The target was a ferrous iron transporter FeoA-like domain-containing protein from Actinomycetes, possibly a single domain of it: MNALSLAKAPIGQPLTLVRAEGTPESCRRLSALGIRRGAQVLLMHTTAGGGRVMQVAGSRIALDRSMLGKLFVEPAPCDDDLGGTAA

The starting binder was a 121-residue nanobody: EVQLVESGGGVVQPGRSLRLSCAASGFSVSDSFMHWVRQAPGKGLEWIGNINPGGSTEYNPSLKSLVTISRDDSTNTLYLQMNSLRAEDTAIYYCARISFDSKTGRFRRYWGKGTLVTVSS

Predicted structure:
């Protein structure tokens, strides 16, 4: 199971952040926004210029393409409500 | 209360088209990531595609030429159009909603009960 760059990861599927590359400063800023190892994210859409908007916790955060290329994710387990019983 | 109810399944002849519906209640389809997934007999779940809140779609590359996802915000309904159906498209088709649960810090996936499509002469 290989980690994917967040720039190339699928939109609309829950993901877990497993690695962040970059300066200690940039990693600190990301962590303050909830973007840290173990965080679950959901990519919402791609913006012009190759950036993406993602949901992290209860917030939507836009990251540019350069920053997305430094973040790595895997598919996340999520809680399933199966077959009409979840309603 | 979140509910997803698929309909439009049945027996169809090979080569025909079929449109499935997913009637949603308890949330707005325009505010959520919505997915279509299918499960053929004896096989695992196969992702078909999704539609984001802004209306943009993505598809499984192996199915991309055969399917179209759309929605009608006024009736709160998600659709799956399938064309040129073949026997291997026989499956139970589910719609699914993904939303974030702030209490657990995890995403939750809500499923419908599914609608059976049988492609048979």
């Amino acid at each position: 199971m290989n980690a994917l760059s967040l720039a190339k990861a699928p939109i609309g599927q829950p993901l877990t952040l497993v690695r962040a590359e970059g300066t200690p400063e940039s990693c600190r800023r990301l962590s303050a926004l909830g973007i840290r190892r173990g965080a679950q994210v959901l990519l919402m859409h791609t913006t012009a210029g190759g950036g993406r908007v993602m949901q992290v916790a209860g917030s939507r955060i836009a990251l540019d393409r350069s920053m997305l290329g430094k973040l790595f994710v895997e598919p996340a387990p999520c809680d399933d409500d199966l077959g009409g019983t979840a309603a | 209360e979140v509910q997803l109810v698929e309909s439009g399944g049945g027996v169809v002849q090979p080569g025909r088209s079929l449109r499935l519906s997913c009637a949603a209640s308890g949330f707005s389809v325009s505010d959520s990531f919505m997915h279509w997934v299918r499960q053929a007999p004896g096989k695992g779940l196969e992702w078909i595609g999704n539609i984001n809140p802004g209306g943009s779609t993505e598809y499984n590359p192996s199915l991309k030429s055969l399917v179209t996802i759309s929605r009608d915000d006024s009736t709160n309904t998600l659709y799956l159009q399938m064309n040129s159906l073949r026997a291997e498209d026989t499956a139970i088709y589910y719609c699914a909603r993904i939303s974030f649960d702030s209490k657990t810090g995890r995403f939750r996936r809500y499923w419908g009960k599914g609608t059976l499509v049988t492609v048979s002469s």

The site comprised a loop from target Ile11 to Pro14, a strand from Gln40 to His45 with Arg60 nearby, and a stretch from Ala76 to Gly83 that includes the acidic run Asp79, Asp80 and Asp81. Numbering is sequential along each chain and follows no antibody scheme. Every structure and binding outcome described here was computed, and none was measured.

In the starting binder, Phe33 of CDR1 lay across target Ile11, Gly12, Leu42 and Met44, while binder His35, Asn50 and Asn52 hydrogen-bonded to the target backbone. In CDR3, Phe107 rested against target Pro14 and Gln40 through Leu42. Binder Arg106, Arg108 and Arg109 formed salt bridges with the acidic run, which framework Trp111 also engaged.

The first design, Pro53→Ile/Arg106→Trp/Arg109→Val, had an estimated affinity lower than that of the starting binder, which remained the incumbent. Pro53 in CDR2 had touched target Met44, and the two arginines had paired with target Asp79 and Asp80. The variant could not be placed reliably on the target. Exchanging positive charges for hydrophobic groups beside aspartates was a plausible cause, although the proline replacement may have contributed.

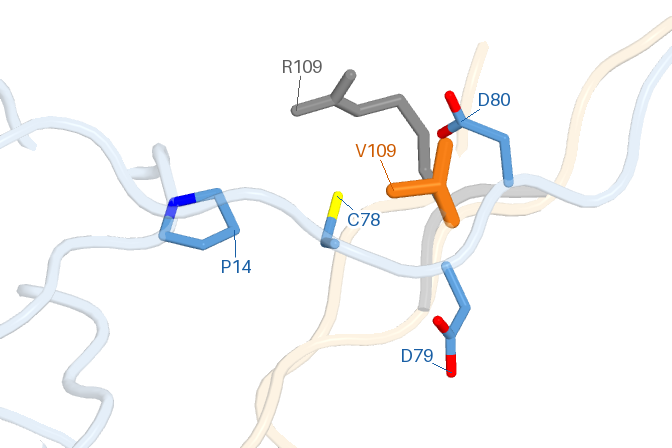
Arg109→Val is overlaid on the earlier pose near target Cys78, Asp79 and Asp80, with the old side chain gray, the new one orange and target residues blue. The close-ups each come from a single predicted structure, whose polar contacts are dashed; the text counts only contacts that most of the models share.

Per the model, Gly105→His/Arg106→His/Arg109→Trp probably lowered affinity relative to the incumbent. Binder Gly105 had only grazed target Gln40, but the arginines were the same two that bridged to the acidic run. No dependable structure emerged. Histidine is mostly uncharged at neutral pH and tryptophan is neutral, so neither was likely to replace those ion pairs.

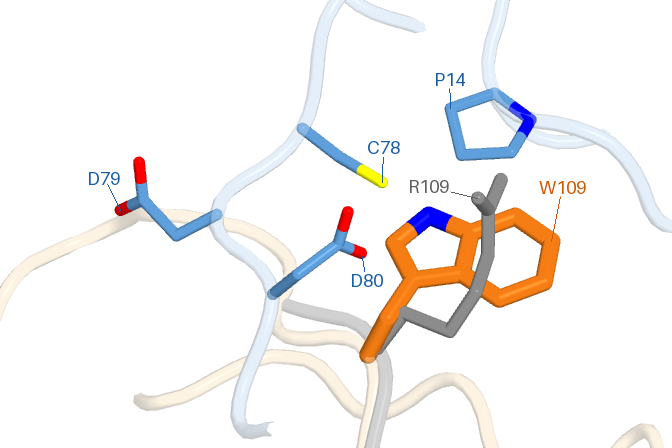
Arg109→Trp is overlaid on the earlier pose beside target Cys78, Asp79 and Asp80.

Benchmarked against the incumbent, Ser56→Tyr/Phe100→Leu/Arg108→Lys ranked far higher for predicted binding, and all three replacements were carried forward. In CDR2, Ser56 had lacked a consistent partner, whereas the larger tyrosine ring reached target His45. In CDR3, Leu100 met target Gln40 where phenylalanine had met Ala57, and Lys108 gave up the arginine's salt bridges to target Asp79 and Asp81. Binder Arg106 also lost its packing with target Gln40, and binder Phe107 lost its hydrogen bond to that residue and its contact with target Gln55. The new ring contact may have outweighed these losses, but no replacement was isolated.

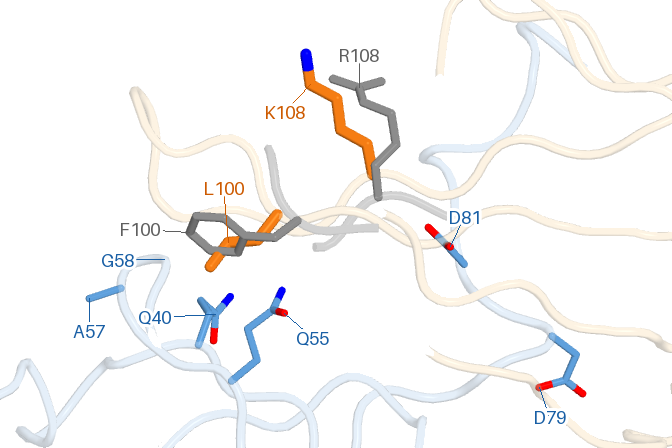
Arg108→Lys and Phe100→Leu are shown with target Gln40, Ala57, Asp79 and Asp81.

The Asn52→Ser/Glu58→Thr/Ile98→Val variant's affinity was estimated to be close to the incumbent's, and it was not adopted. The binder sat differently on the target. Ser52 lost the asparagine's packing and hydrogen bond at target Met44, binder position 58 moved from target Ile11 to Gly38, and binder position 98 moved from target Pro14 to Glu74 and Pro77. The tie therefore said little about how these shorter side chains would suit the original arrangement.

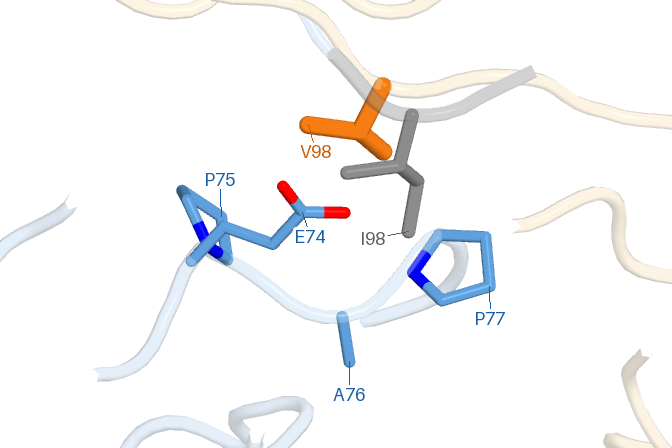
Ile98→Val is shown near target Glu74 and Pro77, with the old binder laid onto the new pose.

According to the model, Phe33→Thr/Phe107→Leu/Arg109→Leu probably cut affinity sharply. In the incumbent, both phenylalanines had touched target Leu42, the first also covering Gly12, Met44 and Gln55, and the second Pro14 and Gln40. Binder Arg109 at this stage only leaned on target Cys78. The variant had no trustworthy placement, perhaps because smaller side chains could not cover the surface that two broad rings had occupied.

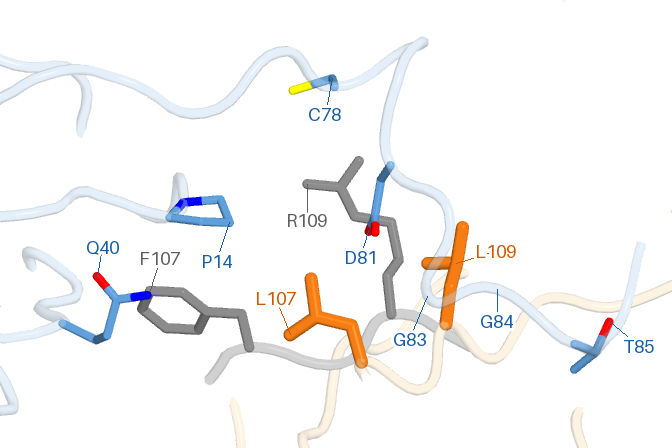
Phe107→Leu and Arg109→Leu are overlaid on the earlier pose with target Pro14, Gln40 and Cys78.

Set against the incumbent, Ile98→Leu/Leu100→Tyr/Arg109→Lys ranked far lower for computed binding. The original CDR3 residues had contacted target Pro14, Gln40 and Cys78, respectively, and the new contacts could not be established. The cause remained unclear, but keeping an aliphatic group at binder position 98 and a positive charge at 109 was not enough in this combination.

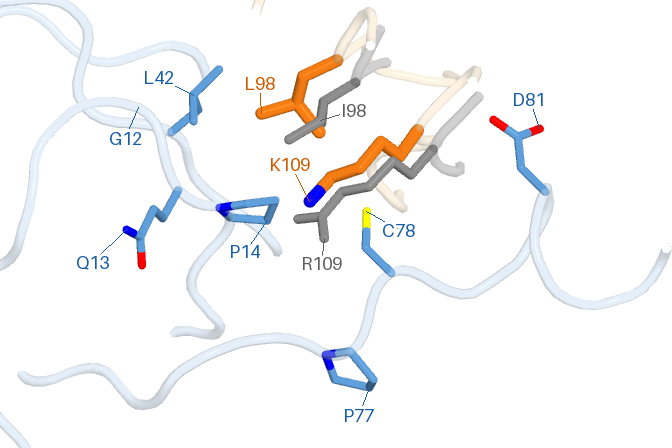
Arg109→Lys and Ile98→Leu are shown with target Pro14, Leu42, Cys78 and Asp81.

For Tyr56→Ser/Glu58→His/Ser102→Thr, estimated affinity fell far below the incumbent's. Binder Tyr56 and Glu58 had rested on target His45 and Ile11, while Ser102 in CDR3 had no lasting contact. That pointed toward the CDR2 replacements, including removal of the tyrosine ring, although the variant's complex was too uncertain to confirm it.

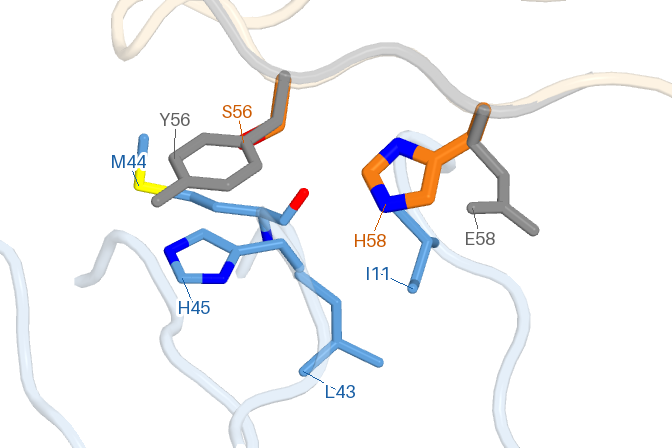
Glu58→His and Tyr56→Ser are overlaid on the earlier pose near target Ile11, Met44 and His45.

The model indicated that Gly54→Leu/Tyr56→Leu/Glu58→Thr probably weakened binding greatly. Binder Gly54 had sat at the fringe of target Met44 and Arg60, and the other two residues had supplied CDR2's contacts with target His45 and Ile11. No convincing binding geometry was found. Leucine at binder position 56 kept hydrophobic bulk but lacked a flat ring, one possible liability among three simultaneous changes.

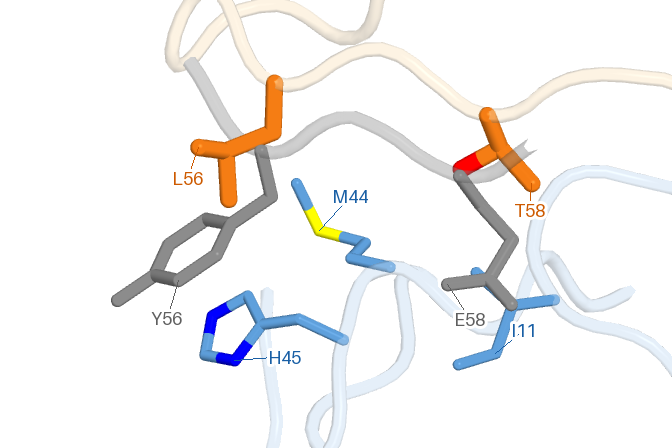
Glu58→Thr and Tyr56→Leu are shown with target Ile11, Met44 and His45.

Compared with the incumbent, Tyr56→Arg/Glu58→Asn/Lys108→Arg ranked far lower for predicted binding. The same two CDR2 contact residues were replaced, now by polar ones, while the unengaged binder Lys108 reverted to the residue that had once bridged to the acidic run. The variant's position was unresolved, and any benefit from that reversion evidently failed to compensate.

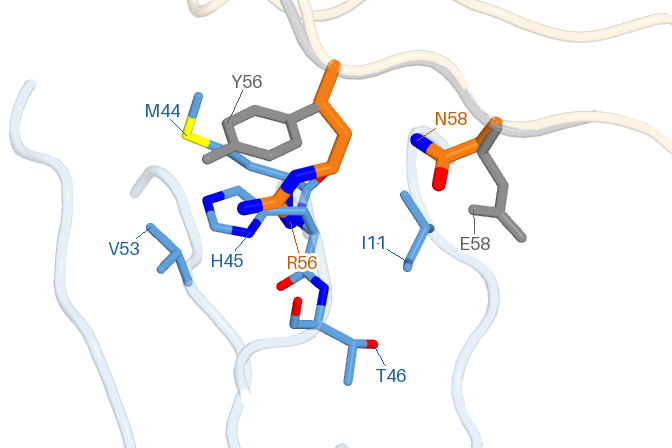
Glu58→Asn and Tyr56→Arg are overlaid on the earlier pose beside target Ile11, Met44 and His45.

The affinity of Phe33→Asn/Pro53→Leu/Tyr110→Trp was estimated to be much lower than the incumbent's. Binder Pro53 had only brushed target Met44, Gln55 and Arg60, and binder Tyr110 had no stable partner at this point. Phe33 was the binder's well-packed residue among the three, so a small polar amide facing target Leu42 and Met44 was the likeliest problem. There was no reliable structure to check this against.

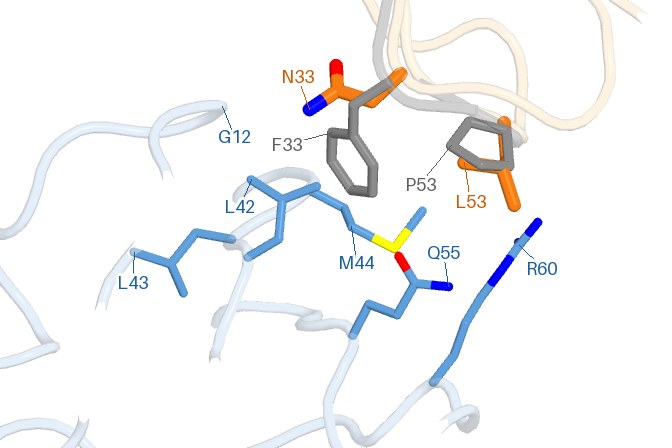
Phe33→Asn and Pro53→Leu are shown with target Gly12, Leu42, Met44 and Arg60.

Per the model, Gly54→Glu probably boosted affinity, and this design became the incumbent. Where glycine had scarcely reached target Met44 and Arg60, glutamate extended a carboxylate from CDR2 and formed a salt bridge with that arginine. As a lone replacement it could take the credit, most plausibly through this charge pairing, even though binder His35 stopped packing against target Gly12.

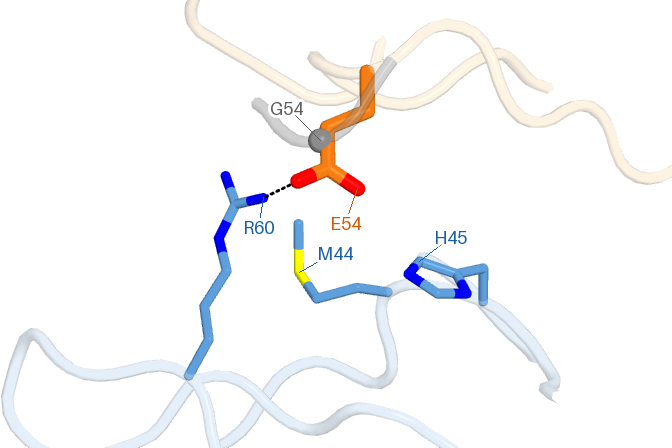
Gly54→Glu is shown with target Met44, His45 and Arg60.

Benchmarked against the new incumbent, Phe33→Lys ranked far lower for modelled binding. The ring had covered target Ile11, Gly12, Leu43 and Met44. Lysine instead paired with target Glu74, with the binder in a different orientation. A charged group apparently suited the original nonpolar patch poorly, and a salt bridge elsewhere did not make up for the packing.

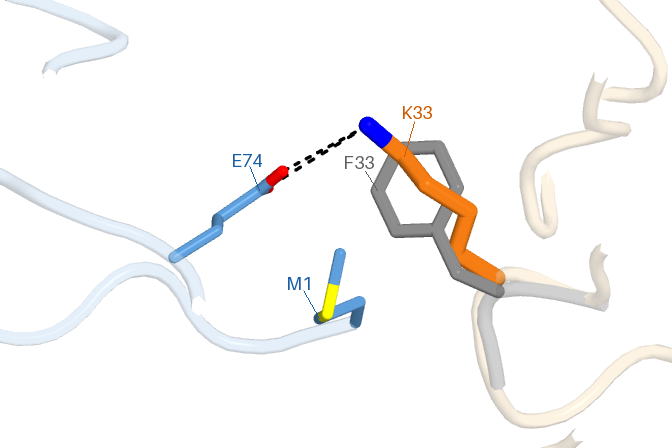
Phe33→Lys is shown near target Met1 and Glu74, with the old binder laid onto the new pose.

The Glu54→Val variant's affinity was estimated to be far below that of the incumbent. Valine is short, branched and uncharged, so it could not preserve the bridge to target Arg60, and the complex was no longer predicted with confidence. Glycine had supported a defined complex without that bridge, which suggested that valine's shape might also fit this loop poorly.

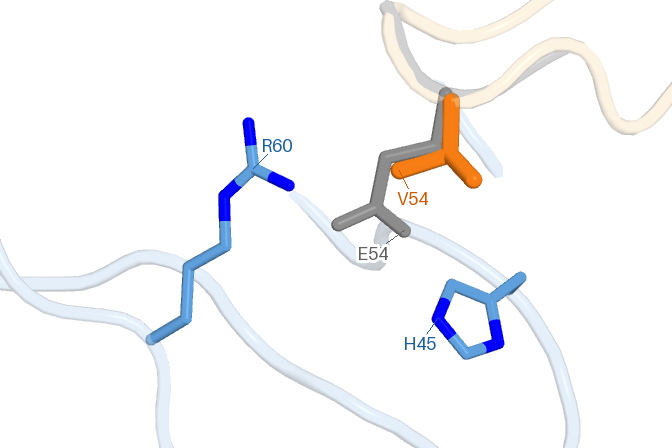
Glu54→Val is overlaid on the earlier pose beside target His45 and Arg60.

In the model, Tyr56→Arg/Ile98→Val/Arg109→Ser probably reduced affinity by a wide margin. Binder Tyr56 and Ile98 had lain against target His45 and Pro14. In this incumbent, binder Arg109 touched target Cys78 and again made a salt bridge to Asp80 and backbone hydrogen bonds to Asp79 and Asp81. Loss of either the ring or that ion pair could explain the result, and the variant gave no credible pose to distinguish them.

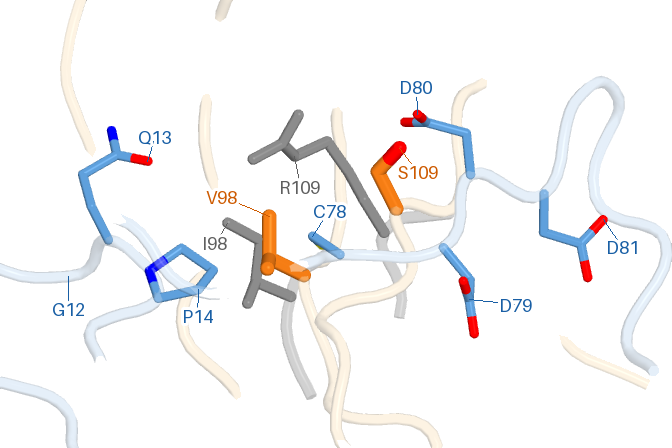
Arg109→Ser and Ile98→Val are overlaid on the earlier pose with target Pro14 and Cys78 through Asp81.

Relative to the incumbent, Glu54→Gly/Tyr56→Ser/Glu58→His ranked far lower for computed binding. These replacements altered CDR2's partners for target Arg60, His45 and Ile11 all at once, and the binder's placement became uncertain. Reversing the favorable glutamate replacement presumably accounted for part of the drop, with the other two possibly adding to it.

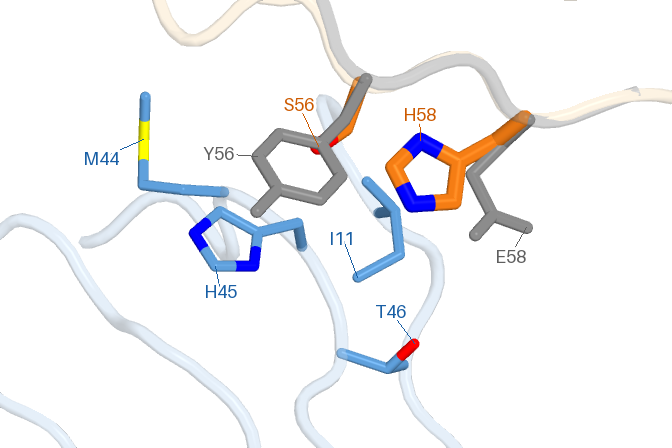
Glu58→His and Tyr56→Ser are overlaid on the earlier pose near target Ile11, His45 and Thr46.

With Asn50→Asp/Phe107→Lys/Tyr110→Val, affinity was estimated to be much weaker than the incumbent's. Binder Asn50 had hydrogen-bonded to the backbone of target Ile11, and binder Tyr110 had touched target Asp81. Binder Phe107 had nestled among target Pro14, Gln40, Leu42, Ala76 and Cys78. The new contacts were indeterminate, but putting a charge into that largely nonpolar hollow was a likely cost.

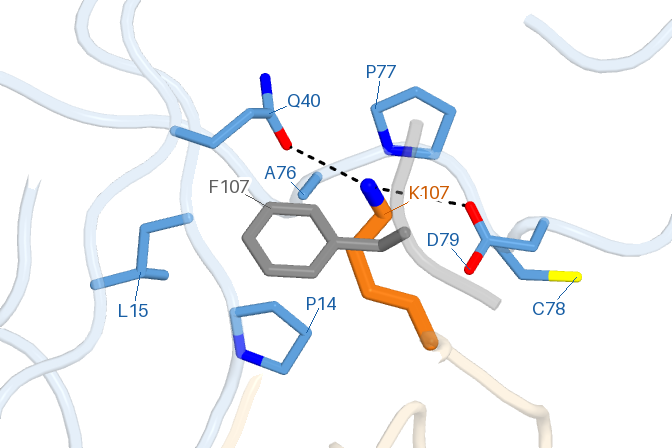
Phe107→Lys is shown with target Pro14, Gln40, Ala76 and Cys78.

The model suggested that Glu54→Gly/Tyr56→Arg/Lys108→Arg probably lowered affinity steeply. Gly54 lost the binder's link to target Arg60, while binder Arg56 still lay against target His45. Binder Lys108 had by now engaged target Asp79 and Asp81, and arginine kept that packing but shifted the salt bridge from Asp81 to Asp79. Removing an acid and adding a base near target Arg60 may have made CDR2 a poor electrostatic match.

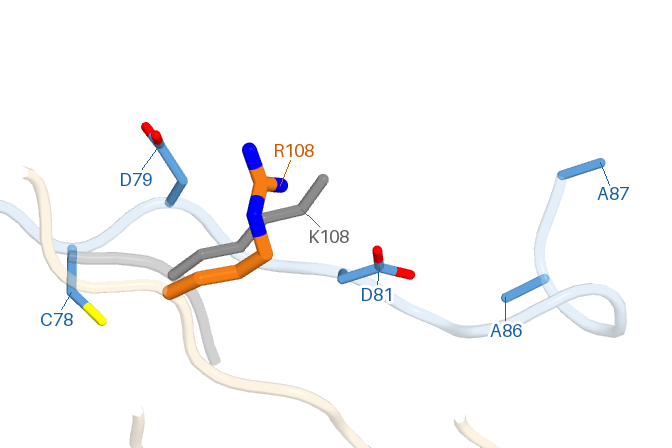
Lys108→Arg is shown with target Cys78, Asp79 and Asp81.

Benchmarked against the incumbent, Ser32→Asp/Ile98→Val/Thr104→Lys ranked higher for predicted binding and took its place. Valine, one carbon smaller than isoleucine, kept the contact with target Pro14. Position 32 in CDR1 and position 104 in CDR3 made no persistent contact before or after. The contacts did not explain the gain, which could be assigned only to the combination.

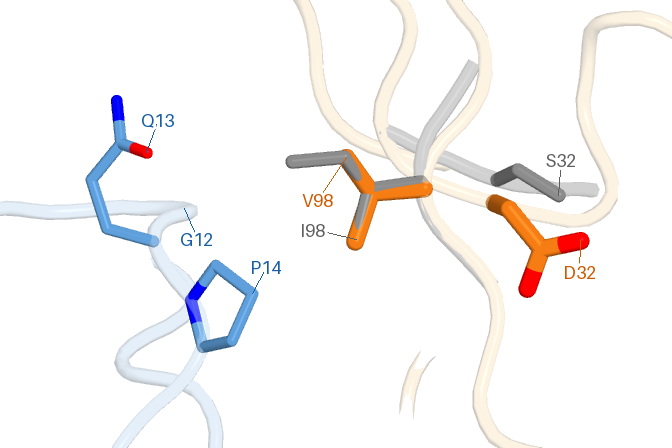
Ile98→Val and Ser32→Asp are shown with target Gly12, Gln13 and Pro14.

The Phe107→Met variant's affinity was estimated to be far lower than that of this incumbent. Methionine retained contact with target Pro14, Gln40, Val41, Leu42 and Cys78, along with the backbone bond to Asp79, but no longer reached Ala76. It gained a backbone hydrogen bond to target Gln40 as binder Gly105 lost one. So large an effect from such similar contacts suggested that a rigid aromatic ring filled this hollow better than a flexible chain.

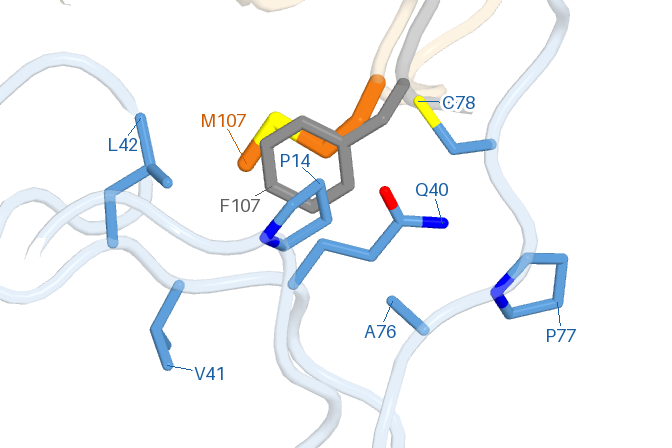
Phe107→Met is shown with target Pro14, Gln40, Leu42, Ala76 and Cys78.

The best design overall carried Ser32→Asp/Gly54→Glu/Ser56→Tyr/Ile98→Val/Phe100→Leu/Thr104→Lys/Arg108→Lys. It ranked far above the starting binder for predicted binding, and its interface was modelled with confidence. Its sequence was: EVQLVESGGGVVQPGRSLRLSCAASGFSVSDDFMHWVRQAPGKGLEWIGNINPEGYTEYNPSLKSLVTISRDDSTNTLYLQMNSLRAEDTAIYYCARVSLDSKKGRFKRYWGKGTLVTVSS

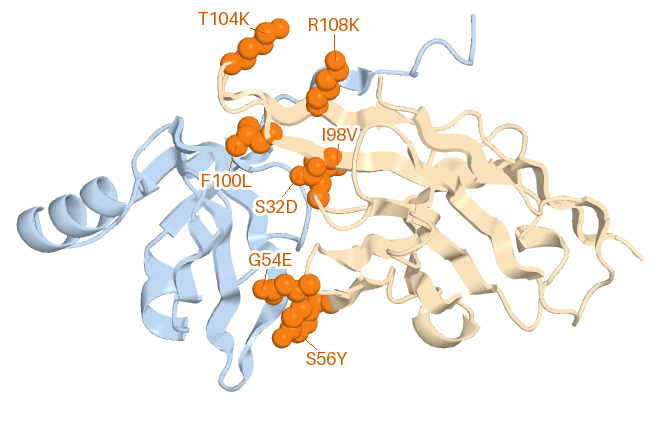
The whole final complex is shown with the target pale blue, the binder pale orange and the side chains that differ from the start as orange spheres.

The predictions favored a binder anchored by two phenylalanines: Phe33 over target Ile11, Gly12 and Met44, and Phe107 between target Pro14, Leu42 and Cys78. In CDR2 they favored glutamate at position 54, opposite target Arg60. Single replacements supported all three preferences. Tyrosine at binder position 56, against target His45, also appeared preferable to serine, leucine or arginine, although it was only changed alongside other residues. The best design retained binder His35, Asn50 and Asn52 for hydrogen bonds to the target backbone, and binder Glu58 against target Ile11.

Along the target's acidic run, the predictions favored a basic CDR3 segment, with Arg106, Lys108 and Arg109 supplying salt bridges and the backbones of binder Phe107, Arg109 and Trp111 pairing with the target's. Isoleucine and valine both served at binder position 98, over target Pro14. The clearest things to avoid were a nonaromatic residue at either anchor and loss of the acid at binder position 54. Every design that replaced Arg109 also had weaker predicted binding, even with lysine there, though always in combination with other changes.